# Fitting a nanobody to the helices of KaiB

The helical site considered here, on the circadian clock protein KaiB from Persicimonas caeni, mixes leucine and isoleucine with arginine, lysine and aspartate. A binder has to cover the greasy side chains while leaving the charged ones either water or a polar partner. Mutations in a nanobody were tried against this surface, each trial building on the best design so far, the baseline. All structures and binding effects were computed, and none was tested experimentally.

KaiB sequence: MSVNVNSASDVSTSSKNLHVAGDTPAGTRPMNKPSDQTLQLRLYVAPNSRASTLARRNLETALDILQPHEADVEVVDVTEHPRRAARDGALVTPLLVRVQPEPRRKVGGTLEDQKSLLAVLSGLS

Starting nanobody: QVQLVESGGGLVQTGGSLRLSCAASGRTSSIVKMGWFRQAPGKEREFVSSIVLLVDETFYANSVKGRFTISRDNAKNTVYLQMNSLKAEDTAVYYCAALVLIPVSSDEPELIDYWGQGTQVTVSS

Backbone model:
Amino acid sequence: MSVNVNSASDVSTSSKNLHVAGDTPAGTRPMNKPSDQTLQLRLYVAPNSRASTLARRNLETALDILQPHEADVEVVDVTEHPRRAARDGALVTPLLVRVQPEPRRKVGGTLEDQKSLLAVLSGLS
Amino acid sequence: QVQLVESGGGLVQTGGSLRLSCAASGRTSSIVKMGWFRQAPGKEREFVSSIVLLVDETFYANSVKGRFTISRDNAKNTVYLQMNSLKAEDTAVYYCAALVLIPVSSDEPELIDYWGQGTQVTVSS
């Protein structure tokens, strides 16, 4: 049983937030982050959850601000992977787990506090 | 609406030092990251350094690590790039950039880049 979904906009059209005061040349990506730190994250989510949608978007925004040189981000649906969720303590979603850098850190909720989220992602807390 | 004005460029001998400044004005409270890029003649613009303002985390391209230092003043509207041990390869137009976070909808914040007009740095051998 599958239904053709005329989805409004889950498709890959990214919004381009282009510069206003000047031009952003093609190929101006940062070459390397000064830190050689590897960022490894898991975000536990539930399907059809507004809180999970907000957490995912807030994480994406924070990563766009930080632009880590090397990051491994995994979004984990707890209904599909209940044993993994239990092992990481994702009893309530959404839950962000920073696996690297050590020590492990866990942040629950919608991740709406950008300063705290950036501090966790940059290894400062 | 953010405006960026660079200053401090000039001519310097190899091994010398310069200090660039970038003053931001306008809606500066929405700036989440500031940085420096450079473009040498005939080359693509490349990342030099940045600072994430909410957490004061700094980043450097490998080619400038240990020689350049990004900082900001207490007003948080001006960033500096201290450039030491300058090499001929550092000759370029240096651009200040600011990343602004704008909530354009309830669920989808946008990041917008603003750029200065650039300041010339010339390192003579």

Numbering is sequential along each chain, and residues belong to the nanobody unless marked as KaiB's. Initially, the CDR1 loop met KaiB Ile65, CDR2 covered a patch around KaiB Leu118, and CDR3 reached from KaiB Ile65 to Arg50.

Trial 1. Val55→Ile + Ser106→Pro changed a valine resting on KaiB Leu118, Ala119 and Leu124 and a serine with no lasting contact. The model expected binding to rise, and both mutations entered the baseline. Ile55 kept the same partners, while Pro106 found none. Fuller packing or a stiffer CDR3 may have helped.

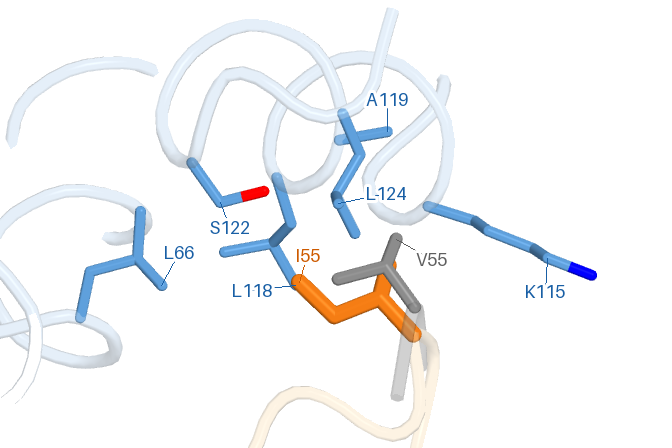
Val55→Ile is shown with the old side chain gray, the new one orange, and KaiB residues including Leu118, Ala119 and Leu124 blue. Only one of the repeated predictions is pictured each time, with dashes for its possible hydrogen bonds; the text follows the consensus of the predictions, so the two can differ.

Trial 2. Val52→Thr altered a residue grazing KaiB Ile65, Leu66 and Leu118. The swap was predicted to leave a much weaker binder, with no reliable placement on the target. Threonine is about valine's size, so the likely cost was a hydroxyl in greasy surroundings.

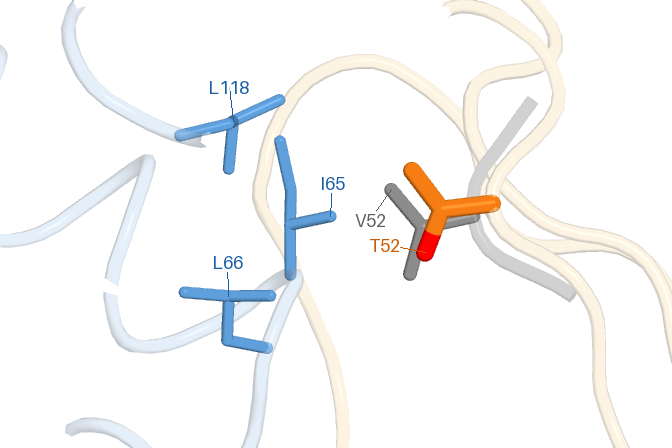
Val52→Thr is overlaid on the baseline pose near KaiB Ile65, Leu66 and Leu118.

Trial 3. Asp113→Met replaced an acid lightly touching KaiB His19 and Val20. In this binder, it sharply reduced predicted binding. No dependable pose emerged, which those faint contacts did not explain.

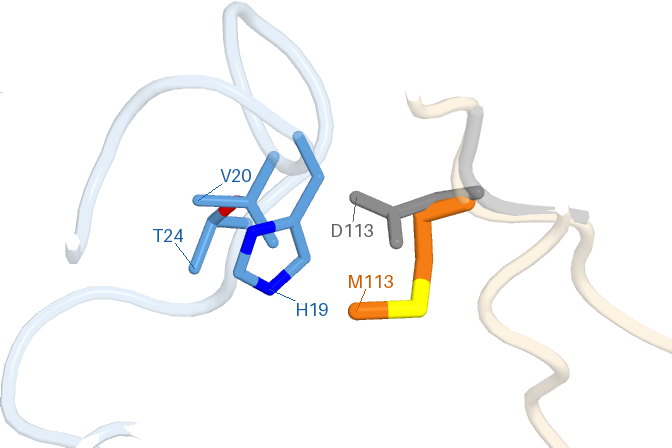
Asp113→Met is overlaid on the baseline pose near KaiB His19, Val20 and Thr24.

Trial 4. Thr58→Gln + Phe59→Asn + Ile112→Arg changed two residues without steady partners and an isoleucine brushing KaiB His19. Binding was expected to fall. The nanobody sat differently, with Asn59 hydrogen-bonding to the backbone of KaiB Gly123 and touching its Ser125. These additions apparently did not make up for the rearrangement.

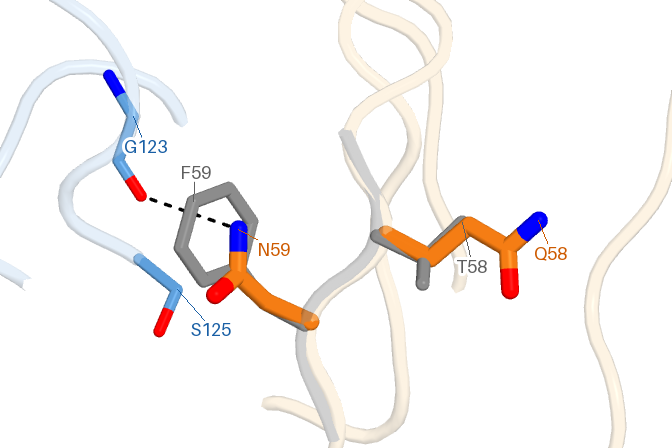
Thr58→Gln + Phe59→Asn appear near KaiB Gly123 and Ser125, with the old binder overlaid on the new pose.

Trial 5. Pro109→Asn + Asp113→Met altered faint contacts with KaiB Thr61 and with KaiB His19 and Val20, respectively. The pair left a far weaker predicted binder that could not be placed confidently. Asn109 did not rescue the methionine in this background.

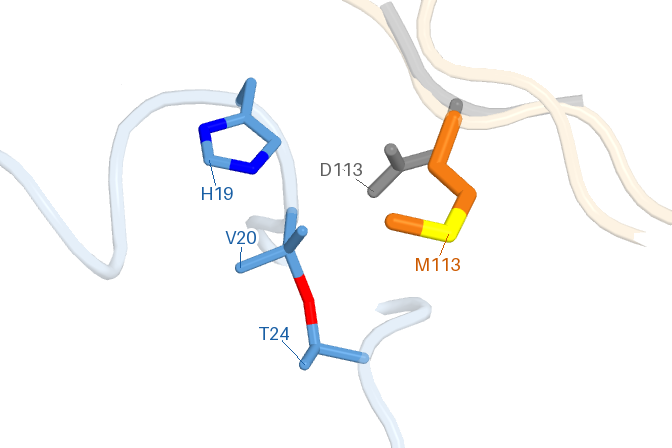
Asp113→Met is laid onto the baseline pose beside KaiB His19, Val20 and Thr24.

Trial 6. Glu57→Leu + Ser105→Gly + Glu108→Leu removed two acids and an unengaged serine. Glu57 had hydrogen-bonded to KaiB Asn32 and touched its Leu124, while Glu108 had formed a salt bridge with KaiB Arg57. The combination greatly reduced modelled binding and left the pose uncertain. The lost salt bridge or a floppier CDR3 could have contributed.

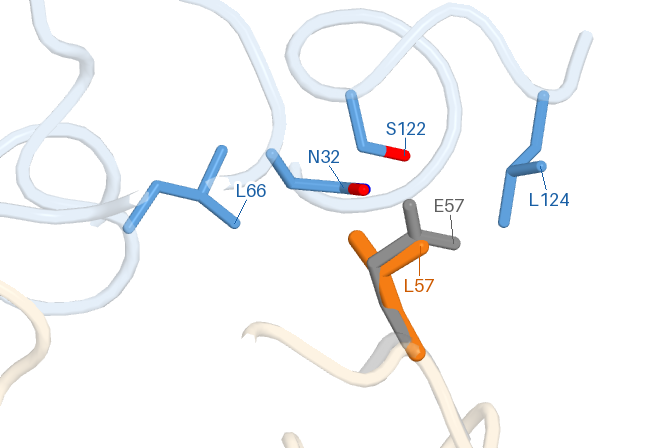
Glu57→Leu is overlaid on the baseline pose near KaiB Asn32, Leu66 and Leu124.

Trial 7. Leu101→Lys put a charge where leucine skimmed KaiB Thr61 and Gln114. The model expected binding to drop. Lys101 only grazed KaiB Gln114, although the shifted pose brought Phe47 against KaiB Arg29 and Asp107 against KaiB Leu54. The position probably suited a nonpolar side chain better.

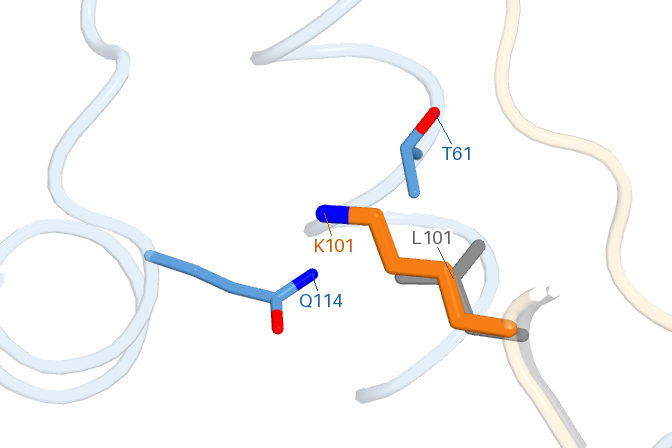
Leu101→Lys is shown beside KaiB Thr61 and Gln114.

Trial 8. Ile55→Leu + Phe59→Asn + Leu111→Gln changed the isoleucine on KaiB Leu118, Ala119 and Leu124, an unengaged phenylalanine, and a leucine against KaiB His19, Asp64 and Ile65. The prediction was a much weaker binder, without a trustworthy pose. Disturbing two packing sites at once was a plausible cause.

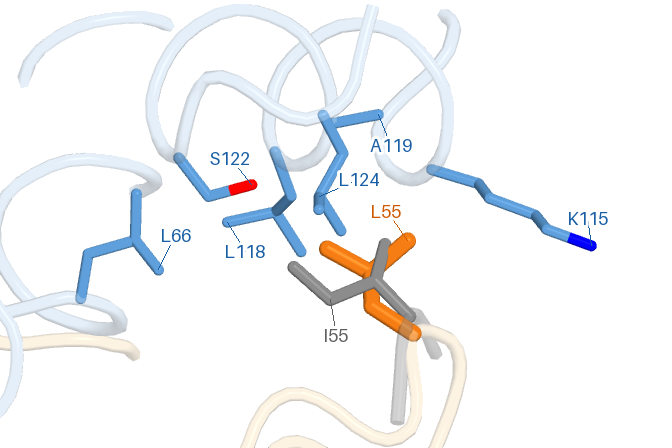
Ile55→Leu is overlaid on the baseline pose near KaiB Leu118, Ala119 and Leu124.

Trial 9. Glu57→Leu alone replaced the acid contacting KaiB Asn32 and Leu124. It boosted predicted binding and joined the baseline. Leu57 lightly touched KaiB Leu66, Ser122 and Leu124. As the pose shifted, Lys33 and Phe37 reached KaiB Leu18, and Ile55 left KaiB Ala119. Leucine probably suited this largely greasy neighbourhood better than a charge, suggesting that trial 6 suffered from its other mutations or their combination.

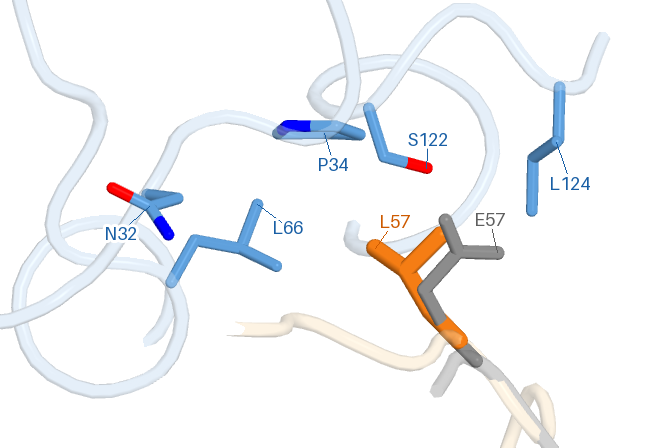
Glu57→Leu is shown among KaiB Asn32, Leu66, Ser122 and Leu124.

Trial 10. Val32→Pro + Ile55→Val changed residues lying against KaiB Ile65 and against KaiB Leu118 and Leu124, respectively. Binding was expected to fall steeply. Both kept their partners and Val55 regained KaiB Ala119, but the pose moved and Lys33 and Phe37 lost KaiB Leu18. Proline may have distorted CDR1, or valine filled its patch less well.

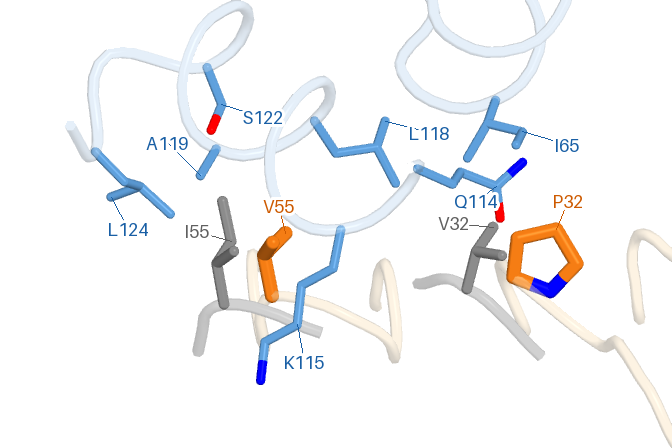
Val32→Pro + Ile55→Val are shown with KaiB Ile65, Leu118, Ala119 and Leu124.

Trial 11. Ile55→Glu + Leu101→Pro replaced the isoleucine on KaiB Leu118 and Leu124 and the leucine on KaiB Thr61. The swaps left a far weaker binder in the model, with no settled pose. Either a charge among leucines or a constrained CDR3 backbone could account for that.

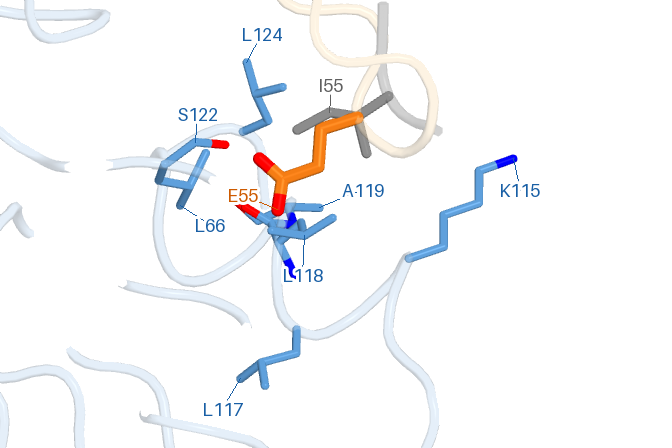
Ile55→Glu is overlaid on the baseline pose near KaiB Leu118, Ala119 and Leu124.

Trial 12. Val52→Pro + Leu99→Ile + Asp113→Asn altered the valine grazing KaiB Ile65, Leu66 and Leu118, a leucine on KaiB Leu18, and an aspartate on KaiB Asn17. Together they sharply reduced predicted binding, and no convincing pose remained. Proline may have disrupted CDR2, though its effect was not isolated.

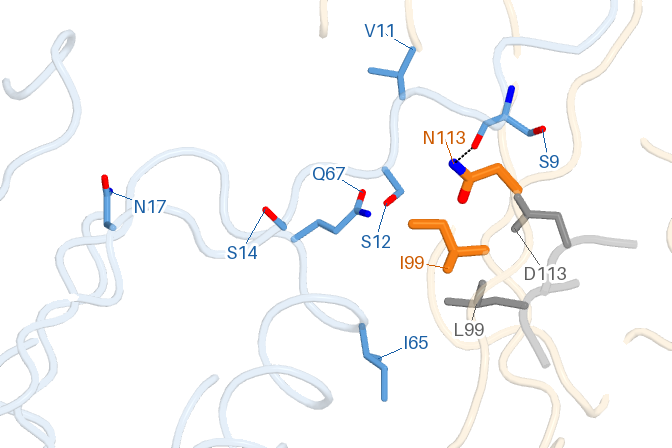
Leu99→Ile + Asp113→Asn are shown with KaiB residues including Asn17, Ile65 and Gln67.

Trial 13. Leu57→Ala + Leu111→Gly trimmed one leucine brushing KaiB Leu66, Ser122 and Leu124 and another seated on KaiB Asp64 and Ile65. The model expected a large fall in binding. In a different pose, Ala57 just reached KaiB Leu124 and Gly111 had no stable partner. Lost hydrophobic bulk was the likely cost.

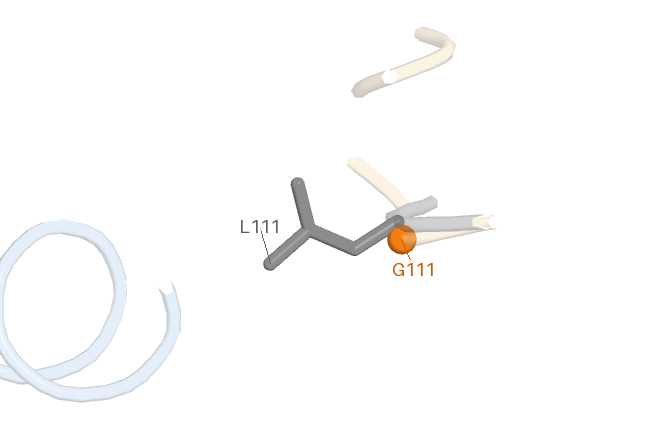
Leu111→Gly is shown with the old binder overlaid on the new pose and no KaiB residue close enough to draw.

Trial 14. Thr58→Pro + Pro109→Asn + Asp113→Met changed an unengaged threonine, a proline skimming KaiB Thr61, and the aspartate on KaiB Asn17. They made a stronger predicted binder, which became the baseline. Asn109 lay against KaiB Arg57 and hydrogen-bonded to its Thr61, while Met113 met KaiB Val5. The shifted pose added packing with KaiB Val3, Ile65 and Ala119 but gave up contacts with KaiB Leu18 and a hydrogen bond from Asp107. Since the two CDR3 mutations had fared badly in trial 5, their value probably depended on Leu57 or Pro58, although Pro58 made no steady contact.

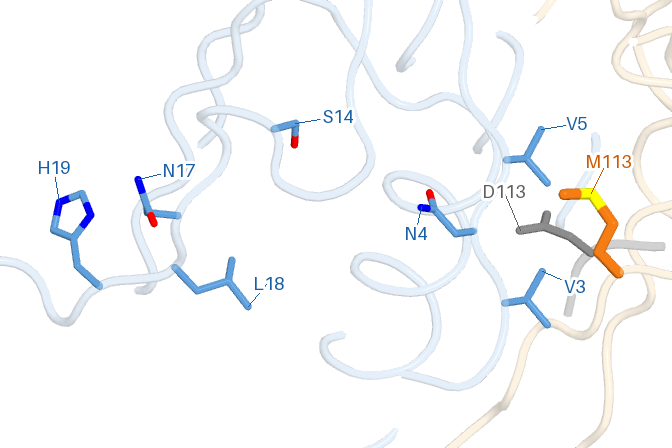
Asp113→Met is shown near KaiB Val5, Asn17 and Leu18.

Trial 15. Ile55→Leu + Leu57→Phe + Asn109→Tyr changed two residues at the patch around KaiB Leu118 and Leu66, plus the asparagine on KaiB Arg57 and Thr61. The set greatly reduced modelled binding. In a different pose, Phe57 took over KaiB Leu124 from position 55, and Tyr109 hydrogen-bonded to KaiB Thr61 and Asp64. The bulky rings or leucine's different branching may have spoiled the earlier fit.

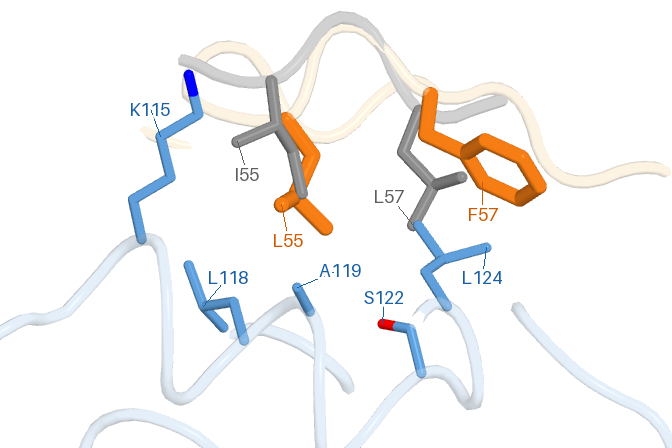
Ile55→Leu + Leu57→Phe appear near KaiB Leu118, Ala119 and Leu124, with the old binder overlaid on the new pose.

Trial 16. Pro106→Gln + Asp107→Ser + Glu108→Tyr rewrote part of CDR3. Pro106 had made a backbone hydrogen bond to KaiB Arg57, which Glu108 grazed, and Asp107 had formed a salt bridge with KaiB Arg50 and touched its Thr53. Binding was expected to rise, and all three were kept. The pose shifted, Gln106 settled against KaiB Arg50 and Leu54, and Ser105 took over the backbone bond. Ser107 and Tyr108 made only faint contacts, and packing with KaiB Val3 was lost. Glutamine's contacts may have helped offset the missing salt bridge.

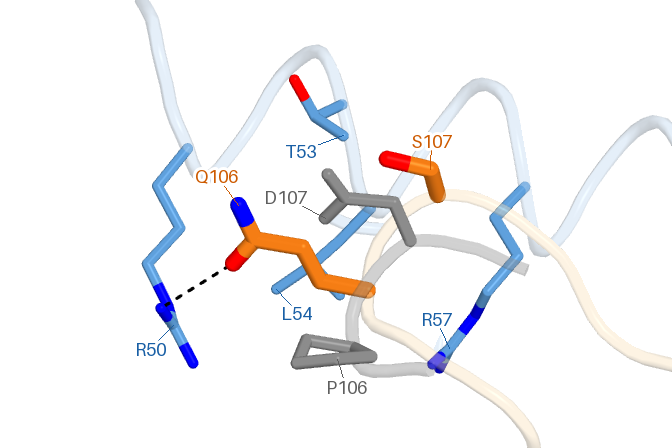
Pro106→Gln + Asp107→Ser appear near KaiB Arg50, Thr53, Leu54 and Arg57, with the old binder overlaid on the new pose.

Trial 17. Leu54→Trp + Leu101→Gln replaced one leucine against KaiB Gln114, Lys115 and Leu118 and another on KaiB Thr61. The swaps were predicted to leave a weaker binder. Both positions kept their partners and Gln101 added a hydrogen bond to KaiB Gln114, but the nanobody sat differently. Tryptophan's bulk or glutamine's polarity may have been responsible.

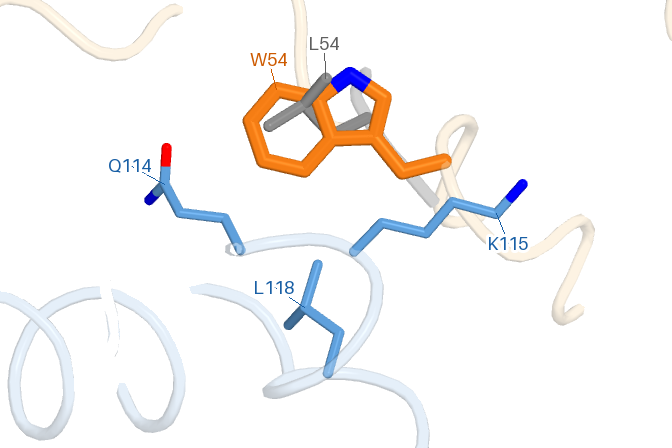
Leu54→Trp is shown beside KaiB Gln114, Lys115 and Leu118.

The best design came from trial 16, with a confidently modelled interface and far better predicted binding than the start. It carried Val55→Ile + Glu57→Leu + Thr58→Pro + Ser106→Gln + Asp107→Ser + Glu108→Tyr + Pro109→Asn + Asp113→Met.

Final nanobody: QVQLVESGGGLVQTGGSLRLSCAASGRTSSIVKMGWFRQAPGKEREFVSSIVLLIDLPFYANSVKGRFTISRDNAKNTVYLQMNSLKAEDTAVYYCAALVLIPVSQSYNELIMYWGQGTQVTVSS

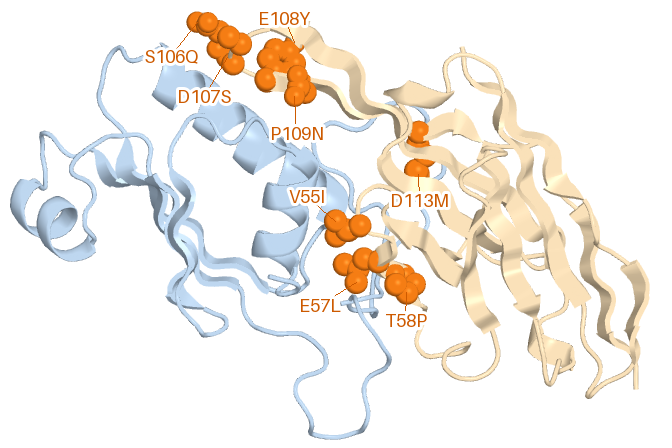
The final complex is shown with KaiB pale blue, the nanobody pale orange, and side chains that differ from the start as orange spheres.

For this target, the predictions favored medium-sized aliphatic side chains at the heart of the interface: Val32, Val52 and Leu111 around KaiB Ile65, Leu54 and Ile55 on KaiB Leu118, Leu57 nearby, and Leu101 on KaiB Thr61. Single mutations supported this at positions 52, 57 and 101, while the rest relied on contacts and combined changes. In the final model, Phe37 and Met113 also covered KaiB Leu18, and Lys33 hydrogen-bonded to the backbone of KaiB Ile65.

Along the helix bearing KaiB Arg50, Arg57 and Thr61, the predictions favored neutral polar residues, namely Ser105, Gln106 and Asn109, though Asn109 and Met113 were accepted in only one of two backgrounds. They disfavored a hydroxyl at 52 and a charge at 57 or 101. Less certainly, they argued against replacing Ile55 or Leu111, putting aromatic rings at 54 or 57, and placing proline at 32, 52 or 101.